# Fitting a helical minibinder to a Nocardia DUF3597 protein

The surface at issue on the target, a DUF3597 domain-containing protein from Nocardia, is a loop and the helical stretch that follows it. It mixes hydrophobic side chains with glycines and positively charged residues.

Target sequence: MTGNQSTSDNVDTSTAETTNADSNGTDDRLVASLREVGLSDRQIDGLARALDADGHVGQNGTFGPKVSGWLFRFRTEEATSVVAAVIALLTNHLGLPTTS

Starting sequence of the 94-residue binder: SLRNALIRATFAKIGARINYLIALAKRLIKKHPGHAAELKEVLSILQFALKINNNLKSLHKHDTSPDANDDIESMFDEITRALDKHERTLDLFA

Folding the sequences together gives this model.
């Protein structure tokens, strides 16, 4: 049973300073984290388009359809550990509950 | 509508096929310990496909617009191609 848990909009990450969270679909921290994991610019661009298309929110406690589709294609191409790292980053970015 | 009913039926057909292939992969892992790593990778992909199919099924309950249905039907094609590929791989070990 996949999680049908309550959705929530996350507040910005806490820092020592109050900083603006950019919710407009450009998030330099997410992009930097994805590059650190090993995603190419093409992969990051595709994910960014999927996030834009889904509205940068989770849907019904899970990823929206465009992000889900991108994740499936990505899973068929990449090692399990890389996919798990990307899922964790996206889960935090979208404020989704952690599921396995 | 007829399209929505067909989409719901396709989720069920794909789900059943994925579960069949998961069971097959698990049996082949036990039968072929020398190839367990490769077969476990196939199993992991199948388990992920099942999760995606179930997530899309849940989303379809809440959004049956033509654009959402187009996305789902495209995903059916992608999932089916992946299942065809990995079934061929499993058949080599049957």
């Amino acid at each position: 049973m996949t999680g049908n848990q309550s959705t929530s909009d996350n507040v910005d990450t806490s820092t020592a300073e109050t900083t603006n969270a950019d919710s407009n679909g450009t998030d330099d921290r997410l992009v930097a984290s994805l590059r650190e994991v090993g995603l190419s610019d093409r992969q990051i661009d595709g994910l960014a388009r999927a996030l834009d298309a889904d509205g940068h929110v989770g849907q019904n406690g899970t990823f929206g359809p465009k992000v889900s589709g991108w994740l499936f294609r990505f899973r068929t191409e990449e090692a399990t550990s890389v996919v798990a790292a990307v899922i964790a980053l996206l889960t935090n970015h979208l404020g989704l509950p952690t599921t396995s | 509508s007829l399209r929505n009913a067909l989409i719901r039926a396709t989720f069920a057909k794909i789900g059943a096929r994925i579960n069949y292939l998961i069971a097959l992969a698990k049996r082949l892992i036990k039968k072929h310990p020398g190839h367990a790593a490769e077969l476990k990778e196939v199993l992991s992909i199948l388990q992920f496909a099942l999760k995606i199919n179930n997530n899309l099924k849940s989303l379809h309950k809440h959004d049956t617009s033509p654009d959402a249905n187009d996305d789902i039907e495209s995903m059916f094609d992608e999932i089916t191609r992946a299942l065809d590929k990995h079934e061929r791989t499993l058949d080599l070990f049957a």

All structures and binding changes described here are computational predictions rather than experimental observations. Each step mutates the parent sequence, meaning the best binder so far. Residues belong to the binder unless assigned to the target.

## Step 1: I45L and I52Y

Ile45 and Ile52 lie in helix 2, with unknown contacts because the starting binder cannot be placed reliably. Mutating them is predicted to stabilize the complex, and this variant becomes the parent sequence. Leu45 rests against target Arg75, and Tyr52 covers target Ser68, Gly69 and Phe72. Either could be responsible.

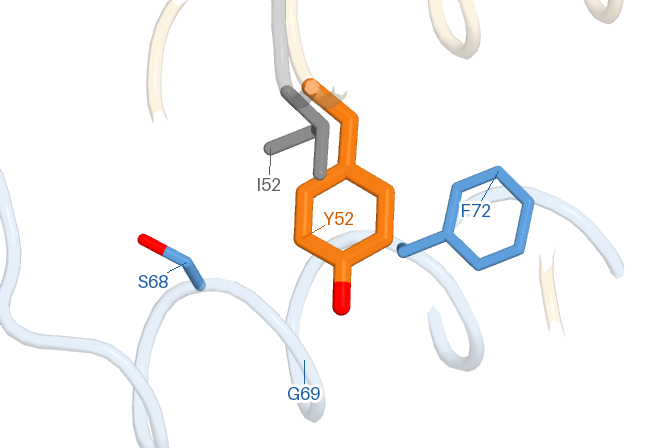
I52Y near target Ser68, Gly69 and Phe72, with the old side chain gray, the new one orange and target residues blue. In every panel, a dashed line is a polar contact in that particular model; the text counts only contacts that most of the models share.

## Step 2: E78L

Glu78, in helix 3, forms a salt bridge with target Arg73. Leucine is expected to hurt badly and is discarded. No dependable binding arrangement remains, plausibly because leucine cannot pair with the charge.

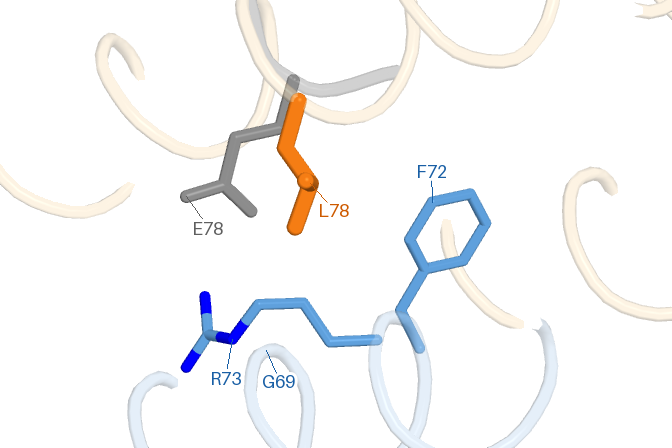
E78L beside target Gly69, Phe72 and Arg73.

## Step 3: S44Y, N55L and H62E

Along helix 2, Ser44 hydrogen-bonds to target Arg75, Asn55 grazes target Thr62, and His62 leans on target Asn60. Replacing all three is predicted to destabilize the complex greatly, so the parent sequence stays. The binder's placement becomes uncertain, and no single mutation can be blamed.

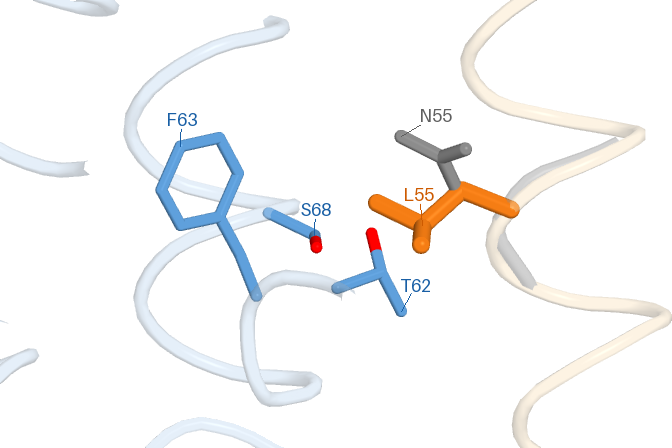
N55L, overlaid on the parent's pose, with target Thr62, Phe63 and Ser68.

## Step 4: A49M and Y52I

Ala49, in helix 2, just reaches target Phe72, which Tyr52 also contacts. The pair of mutations is expected to hurt and is dropped. Met49 meets target Phe72, Ile52 touches only target Ser68, and Phe48 loses target Val83. Helix 3 contacts also change, suggesting a less favorable seating.

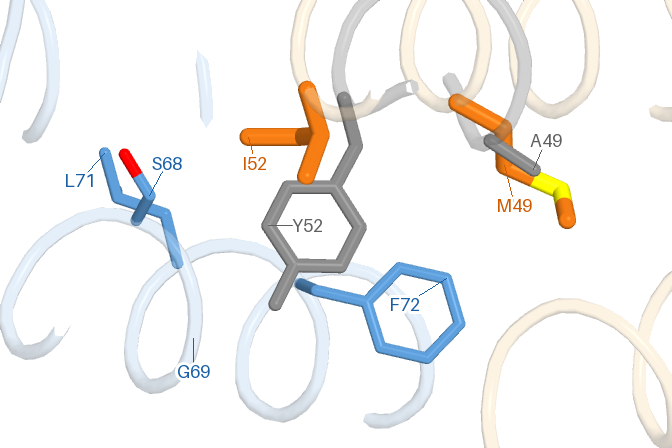
Y52I and A49M with target Ser68, Gly69, Leu71 and Phe72.

## Step 5: E41Q, Y52L and D71P

Glu41 (helix 2) and Asp71 (helix 3) form salt bridges with target Arg75 and Lys66 respectively, while Tyr52 lies over target Gly69. The mutations are predicted to destabilize the complex severely and are rejected. No clear pose survives, perhaps because two charges vanish and proline disrupts helices.

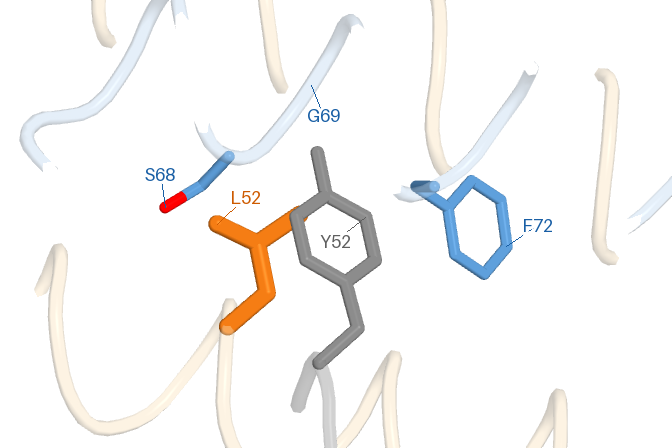
Y52L facing target Ser68, Gly69 and Phe72.

## Step 6: Y52L, I79W and A82L

Tyr52 and the helix 3 residues Ile79 and Ala82 all contact target Phe72. This combination is expected to hurt, leaving the parent sequence unchanged. The variant cannot be positioned reliably; two enlarged side chains may crowd the target's ring.

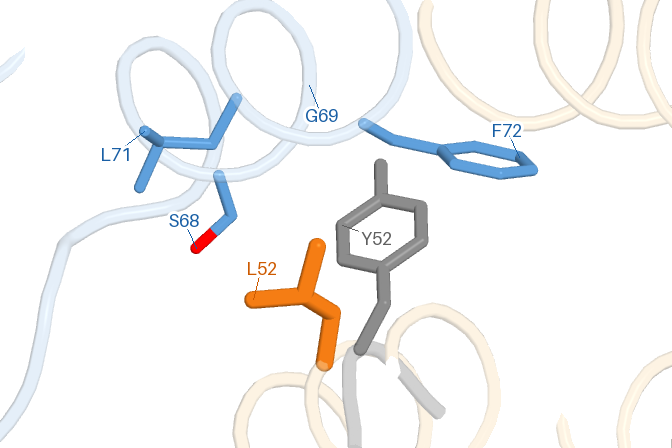
Y52L with target Ser68, Gly69, Leu71 and Phe72.

## Step 7: Y52I

Tyr52, against target Ser68, Gly69 and Phe72, reverts to isoleucine. This is predicted to stabilize the complex greatly and is carried forward. Ile52 contacts target Ser68 and Phe72, Leu56 gains target Pro65, Asp71 packs against target Lys66, and Met75 shifts from target Pro65 to Gly69. The smaller side chain probably lets both helices settle closer.

Only I45L now separates the parent sequence from the start, so it earns the credit for the gain so far. Likewise, A49M accounts for the loss in step 4.

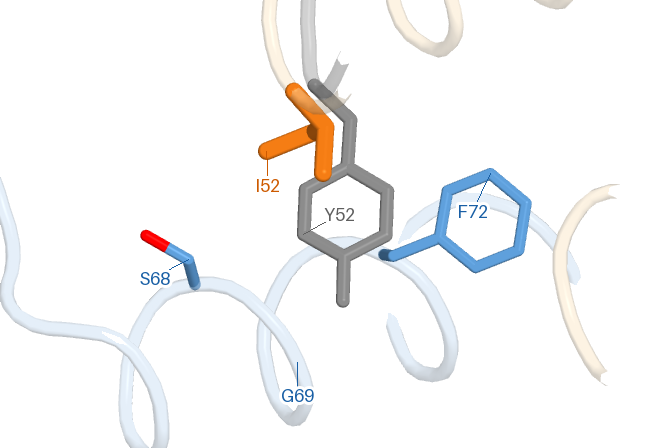
Y52I beside target Ser68, Gly69 and Phe72.

## Step 8: F48Q

Phe48, in helix 2, nestles among target Leu71, Arg75 and Ile87. Glutamine is expected to hurt severely and is not kept. The pose becomes unreliable, probably because a polar amide substitutes poorly for a ring on this largely hydrophobic patch.

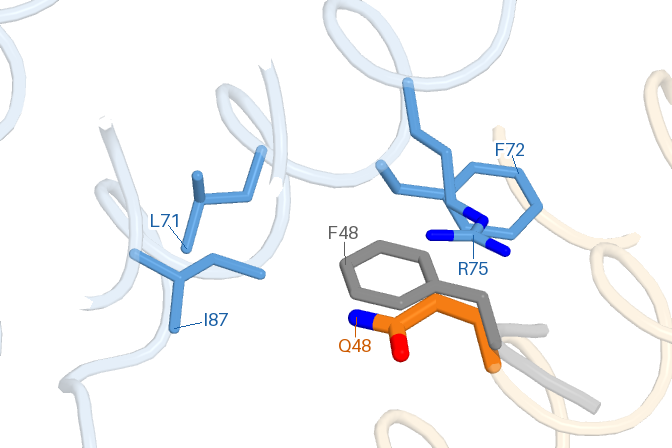
F48Q among target Leu71, Phe72, Arg75 and Ile87.

## Step 9: F48H, I52S and I79V

Phe48 occupies that same patch, while Ile52 and Ile79 touch target Phe72. Together the mutations are predicted to destabilize the complex sharply and are discarded. No trustworthy placement emerges. Every replacement is smaller and two are polar, so lost hydrophobic packing is a likely cause.

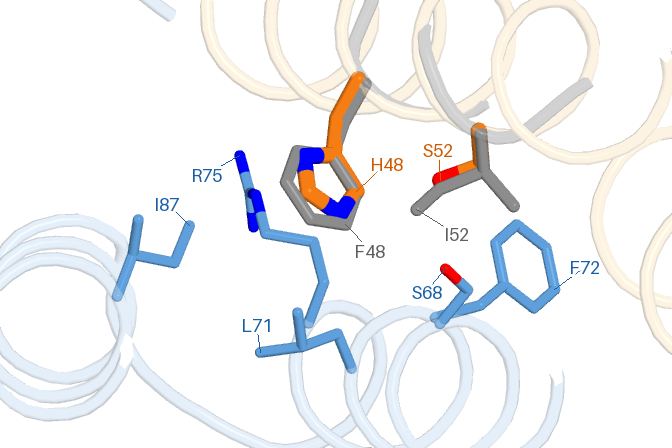
F48H and I52S, overlaid on the parent's pose, with target Ser68, Leu71, Phe72, Arg75 and Ile87.

## Step 10: D71Y

Asp71 lies against target Lys66 and pairs with its charge. Tyrosine is expected to hurt greatly, so aspartate stays. The binder has no settled pose, consistent with a need for the salt bridge that step 5 also removes.

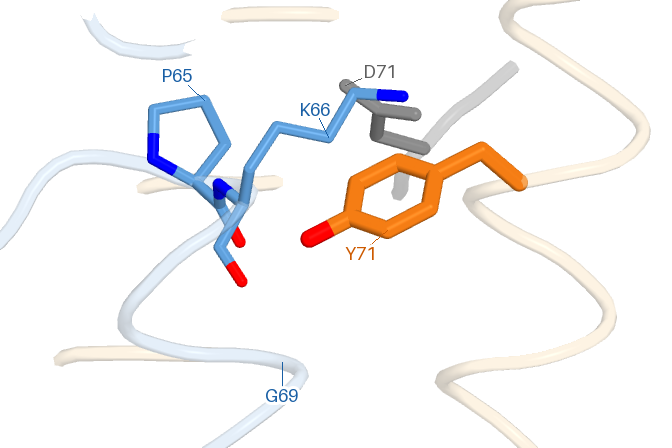
D71Y near target Pro65, Lys66 and Gly69.

## Step 11: L59V

Leu59, late in helix 2, contacts target Gln59, Gly64 and Pro65. Valine is predicted to stabilize the complex and joins the parent sequence. It keeps those partners, while Leu56 gains target Ser68 and Ser58 hydrogen-bonds to the backbone of target Asn60. A shorter side chain may let the helix approach the loop.

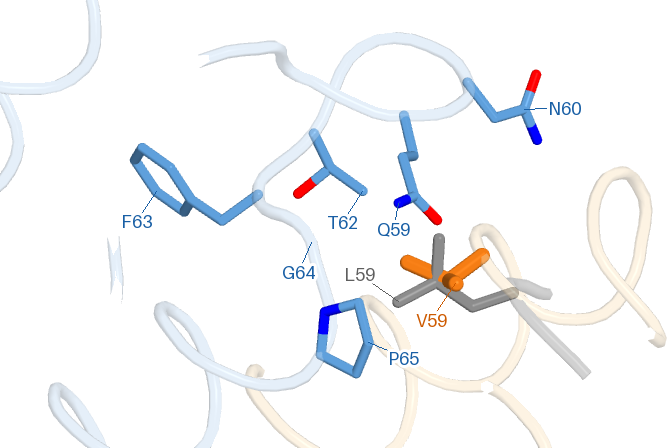
L59V with target Gln59, Asn60, Thr62, Phe63, Gly64 and Pro65.

## Step 12: K61H, I79L and A82G

Lys61, in helix 2, brushes target Asn60; Ile79 and Ala82 sit against target Phe72. The trio is expected to hurt badly and is rejected. Placement is again uncertain. Glycine may weaken helix 3, and packing around the ring may suffer, but these effects cannot be separated.

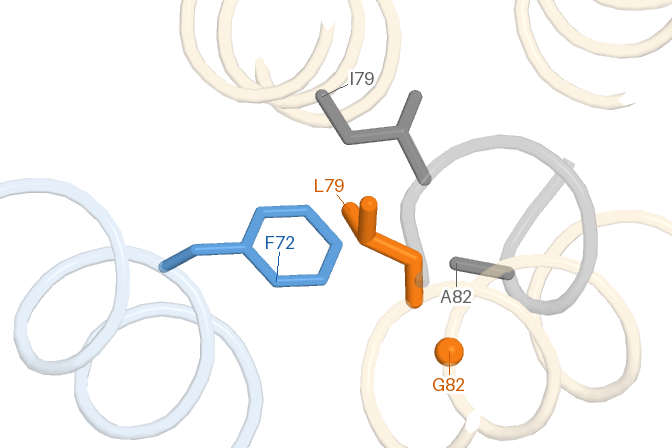
I79L and A82G around target Phe72.

## Step 13: D63F

Asp63, in a loop, skims target Gln59. Phenylalanine is predicted to leave the complex about as stable, and the parent sequence stands. The ring does rest on target Gln59, but covering a polar residue apparently adds little.

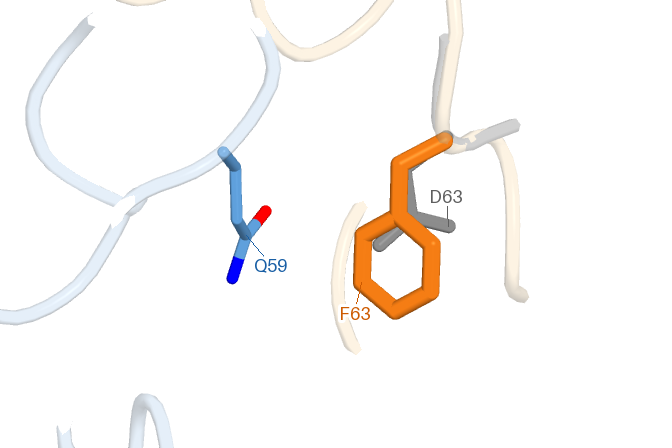
D63F next to target Gln59.

## Step 14: L6R, L46T and K51F

Leu6 in helix 1 and Leu46 and Lys51 in helix 2 make no lasting target contact. Their replacements are expected to help, and all three are kept. Phe51 reaches target Phe63 and Ile87, although Ser58 loses its hydrogen bond. Arg6 and Thr46 remain off the interface, so added hydrophobic packing is the likeliest explanation, though K51F is not tested alone.

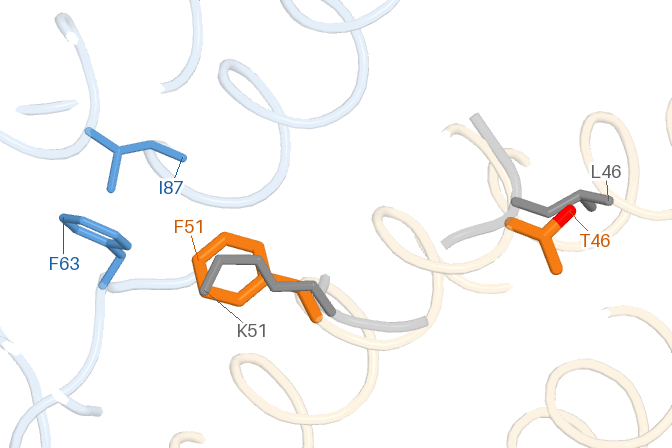
K51F and L46T with target Phe63 and Ile87.

## Step 15: E41Y and I79R

Glu41 pairs with target Arg75, and Ile79 contacts target Phe72. These mutations are predicted to destabilize the complex greatly and are dropped. Tyr41 only grazes target Arg75 and Thr76. Arg79 still meets target Phe72, but Phe48, Asp71 and Met75 lose target Phe72, Pro65 and Gly69 respectively. Breaking a salt bridge and adding positive charge near a basic surface could both contribute.

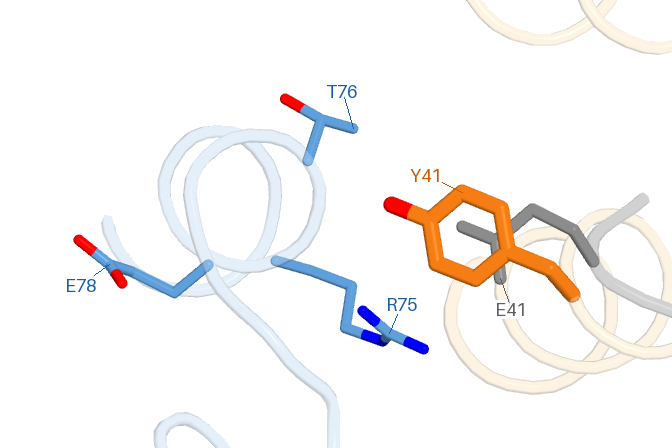
E41Y near target Arg75, Thr76 and Glu78.

## Step 16: S58K and I79V

Ser58, in helix 2, lightly touches target Asn60 and Thr62, while Ile79 adjoins target Phe72. The pair is expected to make little difference and is not adopted. Lys58 lies against target Thr62, and Val79 retains target Phe72. Valine seems tolerated, which points toward F48H or I52S as the problem in step 9.

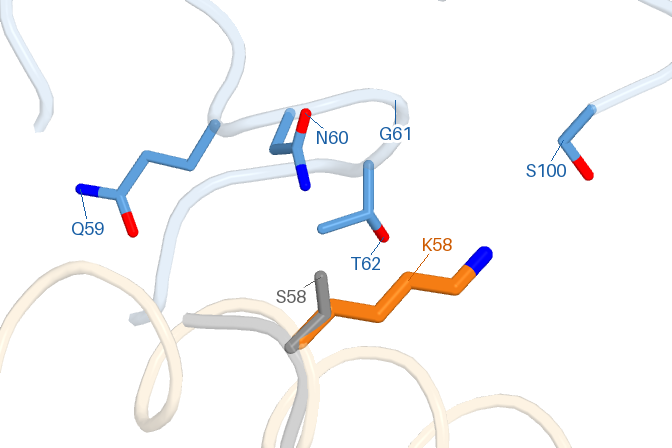
S58K with target Gln59, Asn60, Gly61, Thr62 and Ser100.

## Step 17: H62L and E78Y

His62 touches and hydrogen-bonds to target Asn60, and Glu78 pairs with target Arg73. Replacing both is predicted to destabilize the complex, so the parent sequence remains. Leu62 has no lasting contact, and Tyr78 meets target Phe72. That packing probably fails to repay the lost polar interactions.

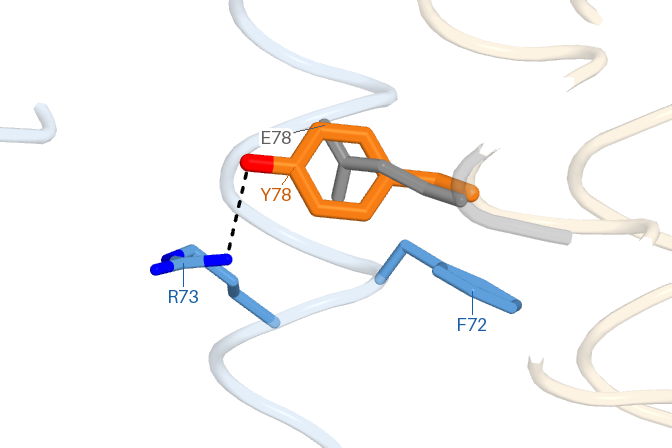
E78Y beside target Phe72 and Arg73.

## What this target wants from a binder

The best design comes from step 14. It carries L6R, I45L, L46T, K51F and L59V, and is predicted to form a far more stable complex than the starting binder.

Final sequence: SLRNARIRATFAKIGARINYLIALAKRLIKKHPGHAAELKEVLSLTQFALFINNNLKSVHKHDTSPDANDDIESMFDEITRALDKHERTLDLFA

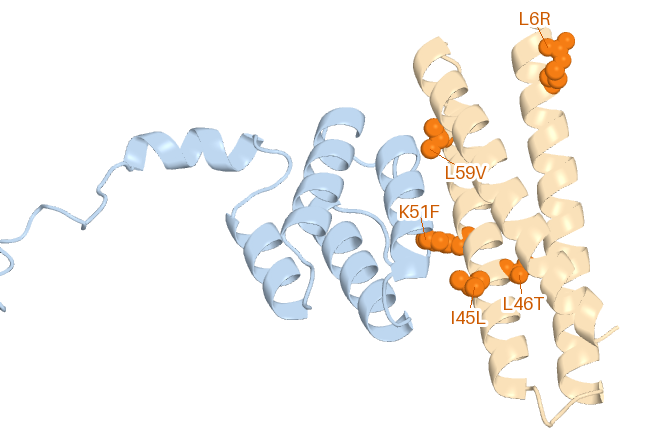
The final complex, with the target pale blue, the binder pale orange and side chains that differ from the start as orange spheres.

The predictions favor a hydrophobic center on helix 2: leucine at 45 against target Arg75, phenylalanine at 48 among target Leu71, Phe72, Val83 and Ile87, and probably another at 51 reaching target Phe63. Around target Phe72 they favor modest nonpolar side chains, namely Ala49, Ile52, Ala82 and isoleucine or valine at 79, with Met75 alongside. Compact valine at 59 suits target Gly64 and Pro65.

Around this center, the favored designs keep acidic Glu41, Asp71 and Glu78 opposite target Arg75, Lys66 and Arg73. They also retain hydrogen bonds from Ser44 to target Arg75 and from His62 to target Asn60, although positions 41, 44 and 62 are only tested in combinations.

The predictions argue against trading those acids for uncharged residues, making position 48 polar, or adding bulk at 49 or 52. A new contact does not guarantee a predicted gain, and at 52 and 59 the smaller side chains isoleucine and valine outperform tyrosine and leucine.